Researcher: The target is a bacterial lumazine-binding protein. Its site takes in a stretch of strand, a neighbouring helix and the start of the chain.

Target sequence: MSTDPRFSEIVAALGLYFDGLYHSDTEKLGQLFHPQAIYACGTEGSLTHMTMDAYLPMVAKRPSPASRDEPRSDRILSIEFAGPVTAFARAECAIGPKRFTDLLSFIRLDGRWRLIAKVFHFDLEAQAA

Starting minibinder, 79 residues: MDGKLVFAFKSPYYDRYYLVDVDEVSDELSPSDDDLDVLYRAGKKEGVTDRQARRVFRAIYRQGYGSASDIAFLFFRRR

Here is the predicted structure of the unmutated complex.
Amino acid sequence: MSTDPRFSEIVAALGLYFDGLYHSDTEKLGQLFHPQAIYACGTEGSLTHMTMDAYLPMVAKRPSPASRDEPRSDRILSIEFAGPVTAFARAECAIGPKRFTDLLSFIRLDGRWRLIAKVFHFDLEAQAA
Amino acid sequence: MDGKLVFAFKSPYYDRYYLVDVDEVSDELSPSDDDLDVLYRAGKKEGVTDRQARRVFRAIYRQGYGSASDIAFLFFRRR
């Protein structure tokens, strides 16, 4: 495993992903996401779908988890490969009361991994009555 | 800080890695002395305790594997 450069590279890419979300760092996220990447969620019963032109400005406008001193709870559950340039990761993180399960597809282009699809589910944390 | 201690292991069947945060594994199994020794020795450089080794063995077992000896794995710290 320590000799598999694909594994180390995807772990690093996921680190950029988590840091980008935690700090609302859209420069970092923009370097990771492919410009044609999709963002999609159906948790609330209808499709939420965004291109990067919509998603990244949304991230930039909201207060970051870091600005609220939220605890870091991101984790990587699995990383799977299909050949040398295709990867799929299952990850978790939290923003406010939402706990995300992210299904993230990556392609390796021009010597780097780009996140090409973020499809996710979220659960709401139980709130005090 | 150096970040979270992670245990990762590779499926023998798929080009897939499973990862667990060592400090978030709550239940232990009683692995064989051989499996425990392999896990402890592999994690010692990262400061993995005997108790943590017992916890991560459960992660291997949950995926249907009965031994740490046949599984490629590592401990590392993630930002």

How do they meet?

Modeller: Every structure and binding effect here is inferred by computation, and none is measured. The binder's second strand pairs with the target's strand through backbone hydrogen bonds, while its third strand reaches the helix.

Researcher: The first round puts glutamate in place of Phe9 and alanine in place of Asp15. First-strand Phe9 grazes target Met1. Asp15, in a loop near target Asp4, forms a salt bridge with target Arg6, and both rests against target Phe81 and bonds to its backbone. What happens?

Modeller: The variant scores far below the start, with no reliable bound arrangement. Losing the salt bridge may contribute, but the mutations cannot be judged separately.

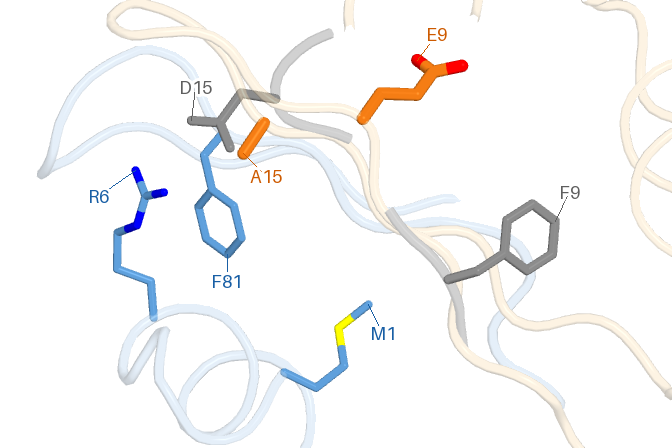
Alanine in place of Asp15 and glutamate in place of Phe9 near target Met1, Arg6 and Phe81, with old side chains gray, new ones orange and target residues blue. Here and below, any dashes link polar atoms that lie close in one sampled model; the description keeps to bonds found in a majority of the models.

Researcher: What about tyrosine in place of Leu19? This second-strand leucine nestles against target Phe7 and Ile76 through Ile79, sharing a backbone hydrogen bond with Leu77.

Modeller: Predicted binding is far weaker than for the start, and the binder cannot be placed with confidence. A bulky ring with a polar hydroxyl probably fits this largely hydrophobic patch poorly.

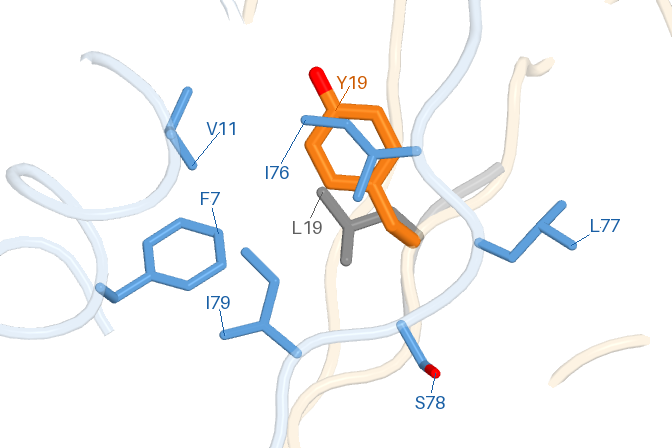
Tyrosine in place of Leu19, with target Phe7, Val11 and Ile76 through Ile79.

Researcher: And tyrosine in place of Asp15, the partner of target Arg6 and Phe81?

Modeller: Computed binding goes down sharply, again without a dependable complex. This mutation stands alone, which suggests that the aspartate matters. Neither tyrosine nor alanine can offer target Arg6 a negative charge.

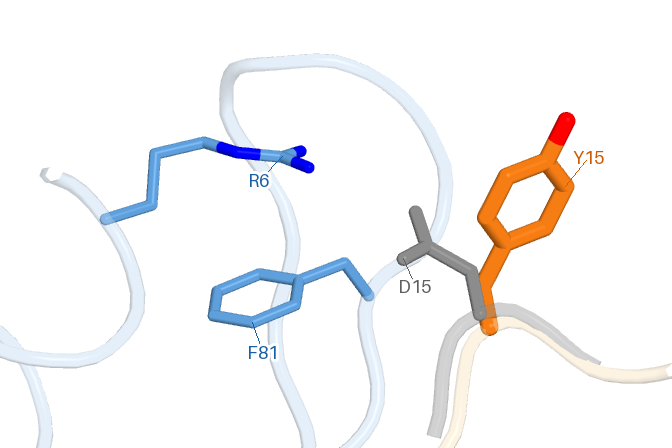
Tyrosine in place of Asp15, beside target Arg6 and Phe81.

Researcher: Next come valine in place of Phe9, which brushes target Met1, and tryptophan in place of Arg16, a second-strand residue salt-bridged to target Glu80.

Modeller: The pair scores about level with the start, which remains the best design so far. Val9 makes no lasting target contact, and Trp16 lies against target Ser78 and Glu80. That packing may offset the lost charge pair.

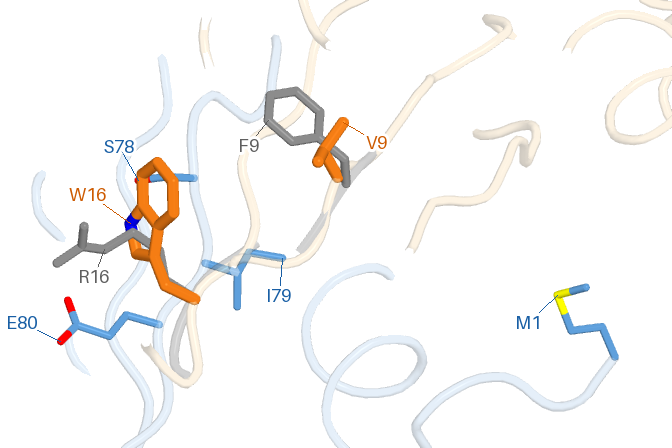
Tryptophan in place of Arg16 and valine in place of Phe9, with target Met1 and Ser78 through Glu80.

Researcher: What does alanine in place of Leu29 do? That loop residue has no stable contact with the target.

Modeller: The modelled interface improves, making this the best design so far. Ala29 does not engage the target either, and binder Arg79 now sits near the like-charged target Arg72. The contacts do not explain the gain.

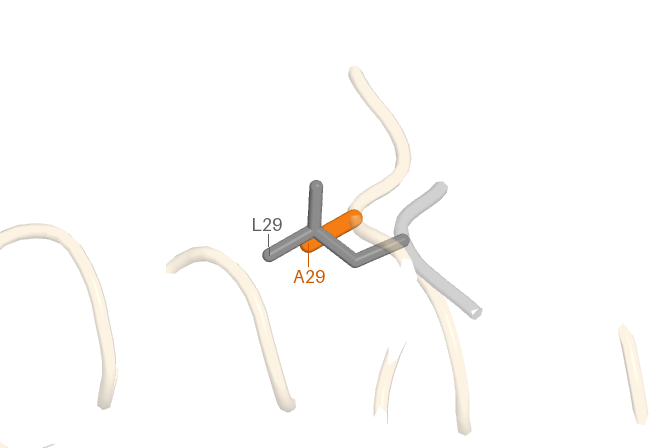
Alanine in place of Leu29, with no target residue near enough to draw.

Researcher: With Ala29 kept, how does phenylalanine in place of Leu19 fare, where leucine meets target Phe7 and the paired strand?

Modeller: Predicted binding is weaker. The ring keeps leucine's contacts and adds target Val11, but binder Phe76 loses target Phe7 while binder Ala8 gains it. Even without a hydroxyl, the extra bulk may disturb neighbouring packing.

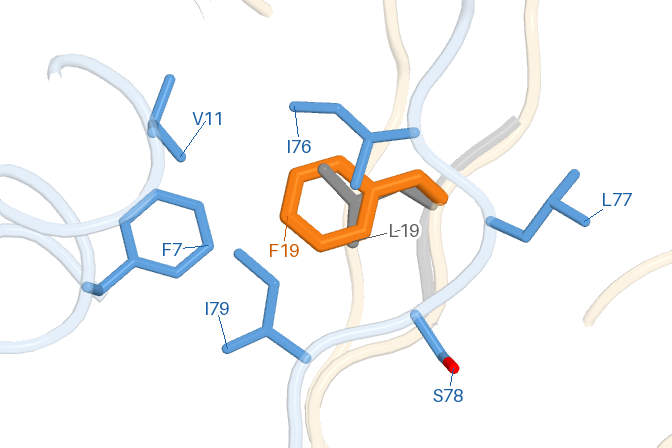
Phenylalanine in place of Leu19, among target Phe7, Val11 and Ile76 through Ile79.

Researcher: On the binder's third strand, Phe76 leans on target Phe7 and Val11. What about tyrosine in place of Phe76?

Modeller: Computed binding is essentially unchanged, so phenylalanine stays. Tyr76 holds only target Val11, and binder Lys4 loses its hydrogen bond to target Asp74. The hydroxyl seems tolerated without adding anything useful.

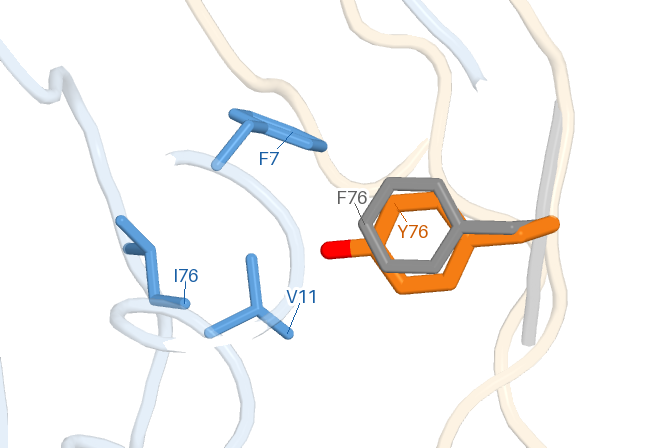
Tyrosine in place of Phe76, near target Phe7, Val11 and Ile76.

Researcher: On the same strand, consider tyrosine in place of Arg78. The arginine touches target Ile76 and holds target Asp74 by a salt bridge and a hydrogen bond to its backbone.

Modeller: That scores below the best design so far. Tyr78 keeps the hydrogen bond and lies against target Phe18 and Ile76, but the ring apparently cannot make up for the lost salt bridge.

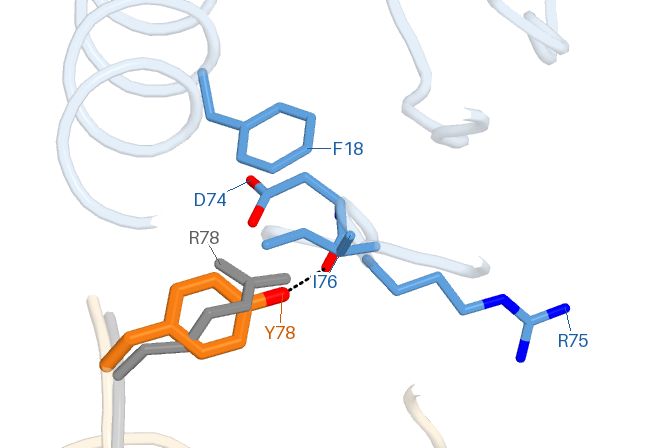
Tyrosine in place of Arg78, with target Phe18 and Asp74 through Ile76.

Researcher: This round combines valine in place of Ile71, in a loop, with tyrosine in place of Arg77, on the third strand. Neither old residue consistently touches the target.

Modeller: Predicted binding is stronger, and both mutations are carried forward. Tyr77 takes over target Phe7 and Val11 from binder Phe76, and binder Phe75 also reaches Phe7. The hydrogen bond to the backbone of target Asp74 passes from binder Arg78 to Arg79. The strand seems to shift by one residue, plausibly because an aromatic ring suits the hydrophobic helix face, though neither mutation is tested alone.

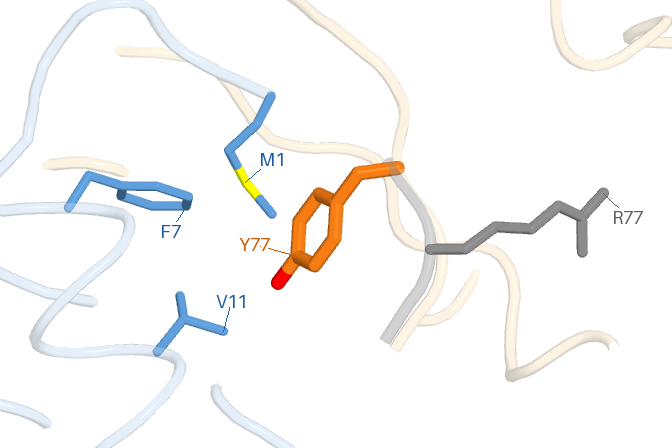
Tyrosine in place of Arg77 near target Met1, Phe7 and Val11, with the old binder laid onto the new pose.

Researcher: What follows from glutamate in place of Asp21, a second-strand residue that just skims target Asp74 and Arg75?

Modeller: The modelled interface deteriorates. The longer Glu21 rests against target Arg75, and binder Ala72 and Phe73 reach target Ser2. However, binder Tyr77 loses target Phe7 and binder Arg79 loses its salt bridge to target Asp74, which may outweigh those gains.

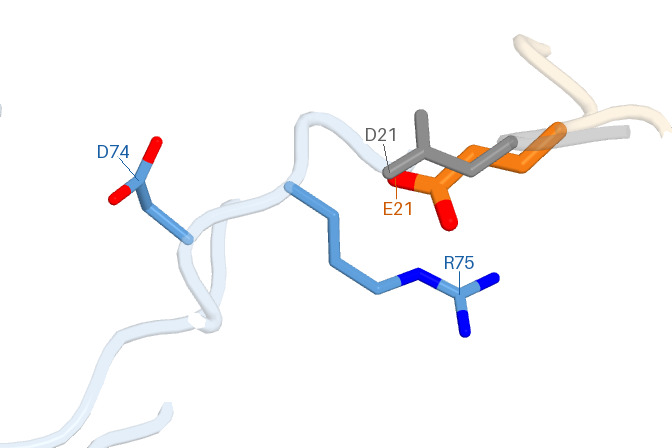
Glutamate in place of Asp21, beside target Asp74 and Arg75.

Researcher: And serine in place of Gly66, a loop position with no persistent target contact?

Modeller: Computed binding goes up, and Ser66 joins the best design so far. It stays off the interface, although binder Phe73 now settles against target Ser2. Serine is less flexible than glycine and might steady the loop leading to the third strand.

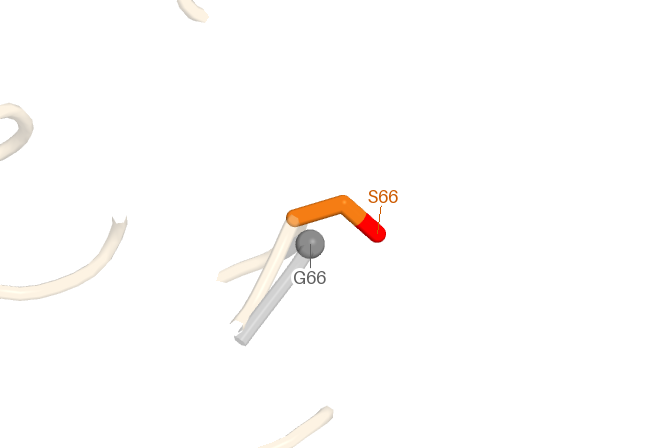
Serine in place of Gly66, with no target residue within drawing range.

Researcher: With Ser66 present, glutamate in place of Asp21 comes up again, at the fringe of target Asp74 and Arg75. How does it compare?

Modeller: It scores about the same as the best design so far and is not kept. Glu21 again meets target Arg75, and binder Phe73 leaves target Ser2. The earlier losses at binder Tyr77 and Arg79 do not recur, so the mutation's cost seems to depend on its surroundings.

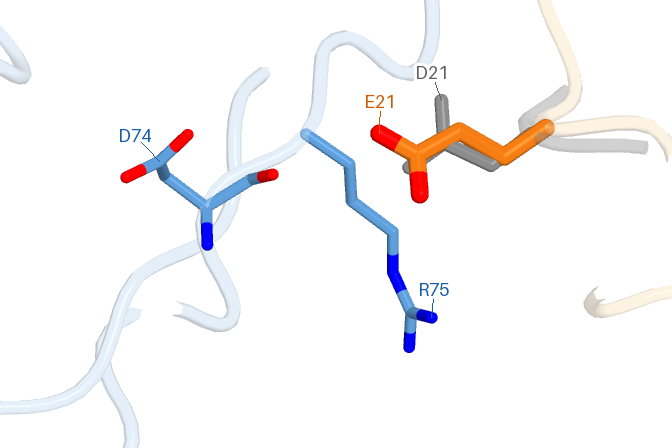
Glutamate in place of Asp21, shown with target Asp74 and Arg75.

Researcher: What about isoleucine in place of Leu74? This third-strand leucine currently has no regular target partner.

Modeller: Predicted binding is much weaker. Ile74 reaches target Met1, but binder Phe75 loses target Met1 and Ser2, and binder Phe73 loses Ser2 too. Binder Phe76 and Arg78 regain earlier contacts, suggesting that branching close to the backbone nudges the strand toward its former alignment.

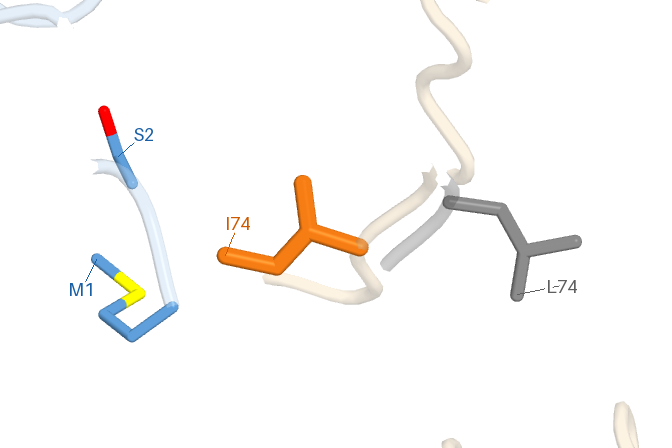
Isoleucine in place of Leu74 near target Met1 and Ser2, with the old binder overlaid on the new pose.

Researcher: Now take glutamate in place of Val38, in the first helix, and tyrosine in place of Ala72, on the third strand. Neither old residue maintains contact with the target.

Modeller: The modelled interface deteriorates greatly. Glu38 finds no target partner, and Tyr72 only grazes target Met1 through Thr3. Binder Phe73 and Phe75 again let go of the start of the target chain as binder Phe76 returns to the helix. The strand may be slipping back, and either mutation could be responsible.

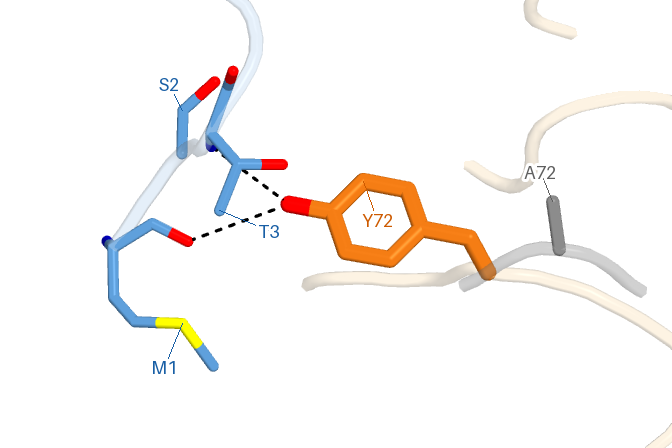
Tyrosine in place of Ala72 near target Met1, Ser2 and Thr3, with the old binder superimposed on the new pose.

Researcher: How about aspartate in place of Tyr18 with methionine in place of Phe76? Second-strand Tyr18 lightly touches target Leu77 and Ser78, while Phe76 now lacks a stable target contact.

Modeller: Together they score far below the best design so far. Both new side chains make only glancing contact, and the binder shifts. Its Arg16 loses the salt bridge to target Glu80, and its Leu19 loses target Ser78 and Ile79. The old rings may support the binder's own fold, though their effects cannot be separated.

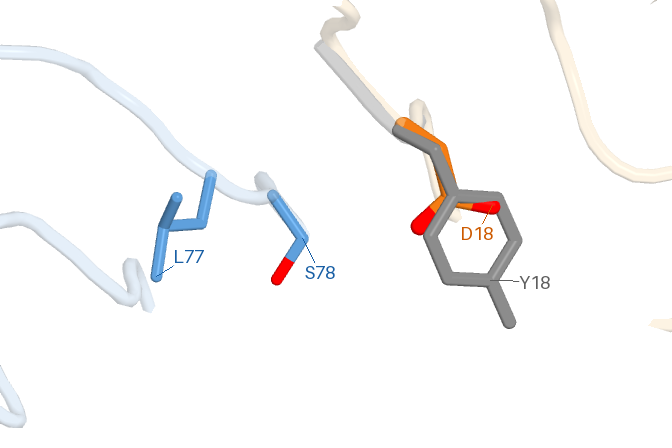
Aspartate in place of Tyr18, beside target Leu77 and Ser78.

Researcher: What does methionine in place of Phe73 do, where the third-strand ring rests on target Ser2?

Modeller: Computed binding holds about steady, and phenylalanine is retained. Met73 merely brushes target Ser2, so close packing here seems dispensable.

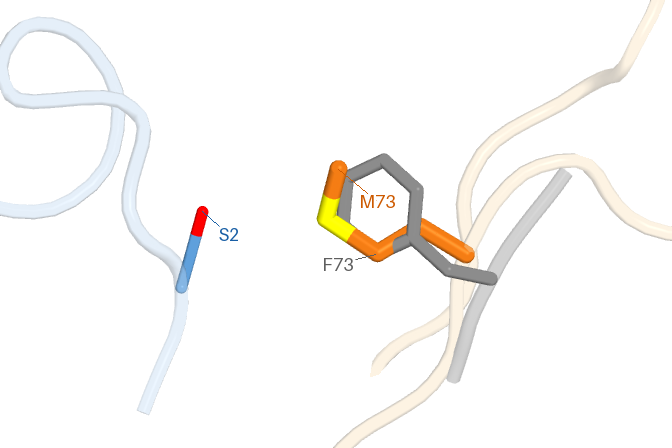
Methionine in place of Phe73, next to target Ser2.

Researcher: And phenylalanine in place of Leu19 in the current design? The leucine still sits against target Phe7 and Ile76 through Ile79.

Modeller: Predicted binding is far weaker. The ring again adds target Val11, but binder Tyr17, Phe73 and Phe75 lose their packing against target Asp4, Ser2 and Met1, respectively. As before, a larger residue appears to unsettle other parts of the interface.

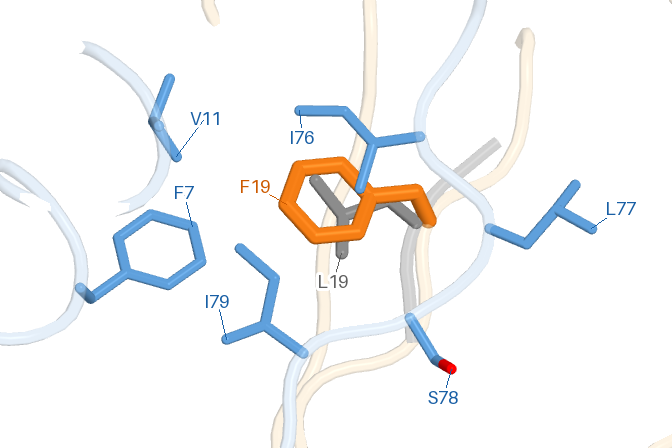
Phenylalanine in place of Leu19, against target Phe7, Val11 and Ile76 through Ile79.

Researcher: Which design comes out best overall?

Modeller: The one with alanine in place of Leu29, serine in place of Gly66, valine in place of Ile71 and tyrosine in place of Arg77. It scores far above the start, and its interface is predicted with confidence.

Final sequence: MDGKLVFAFKSPYYDRYYLVDVDEVSDEASPSDDDLDVLYRAGKKEGVTDRQARRVFRAIYRQGYSSASDVAFLFFYRR

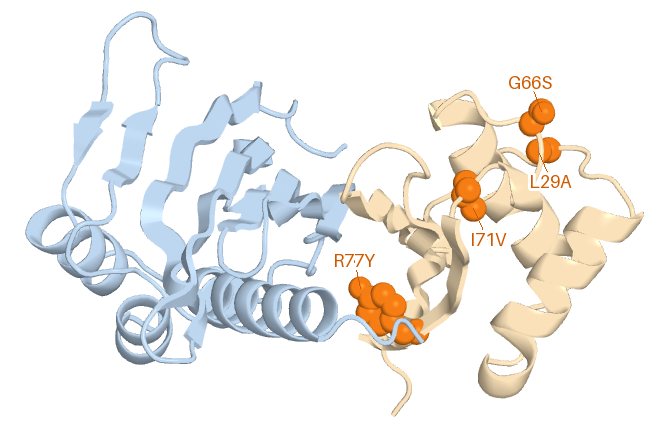
The whole final complex, with the target pale blue, the binder pale orange and side chains that differ from the start as orange spheres.

Researcher: What does this target want from a binder?

Modeller: The predictions favor backbone pairing of binder Asp15, Tyr17 and Leu19 with target Phe81, Ile79 and Leu77. Position 19 suits a moderately sized aliphatic side chain, while the Tyr17 ring covers target Phe7 and Phe81. Complementary charges surround this core, with binder Asp15, Arg16, Glu24 and Arg79 facing target Arg6, Glu80, Arg75 and Asp74, although position 16 appears to tolerate tryptophan.

They also favor aromatic rings at binder positions 75 and 77 over target Met1, Phe7 and Val11, and alanine at 29 and serine at 66 in the binder's loops. They argue against rings at binder position 19, removing the acid at 15 and leaving target Asp74 without a positive partner. Mutations that pull the third strand off the start of the target chain are also disfavored, even at positions that scarcely touch the target themselves.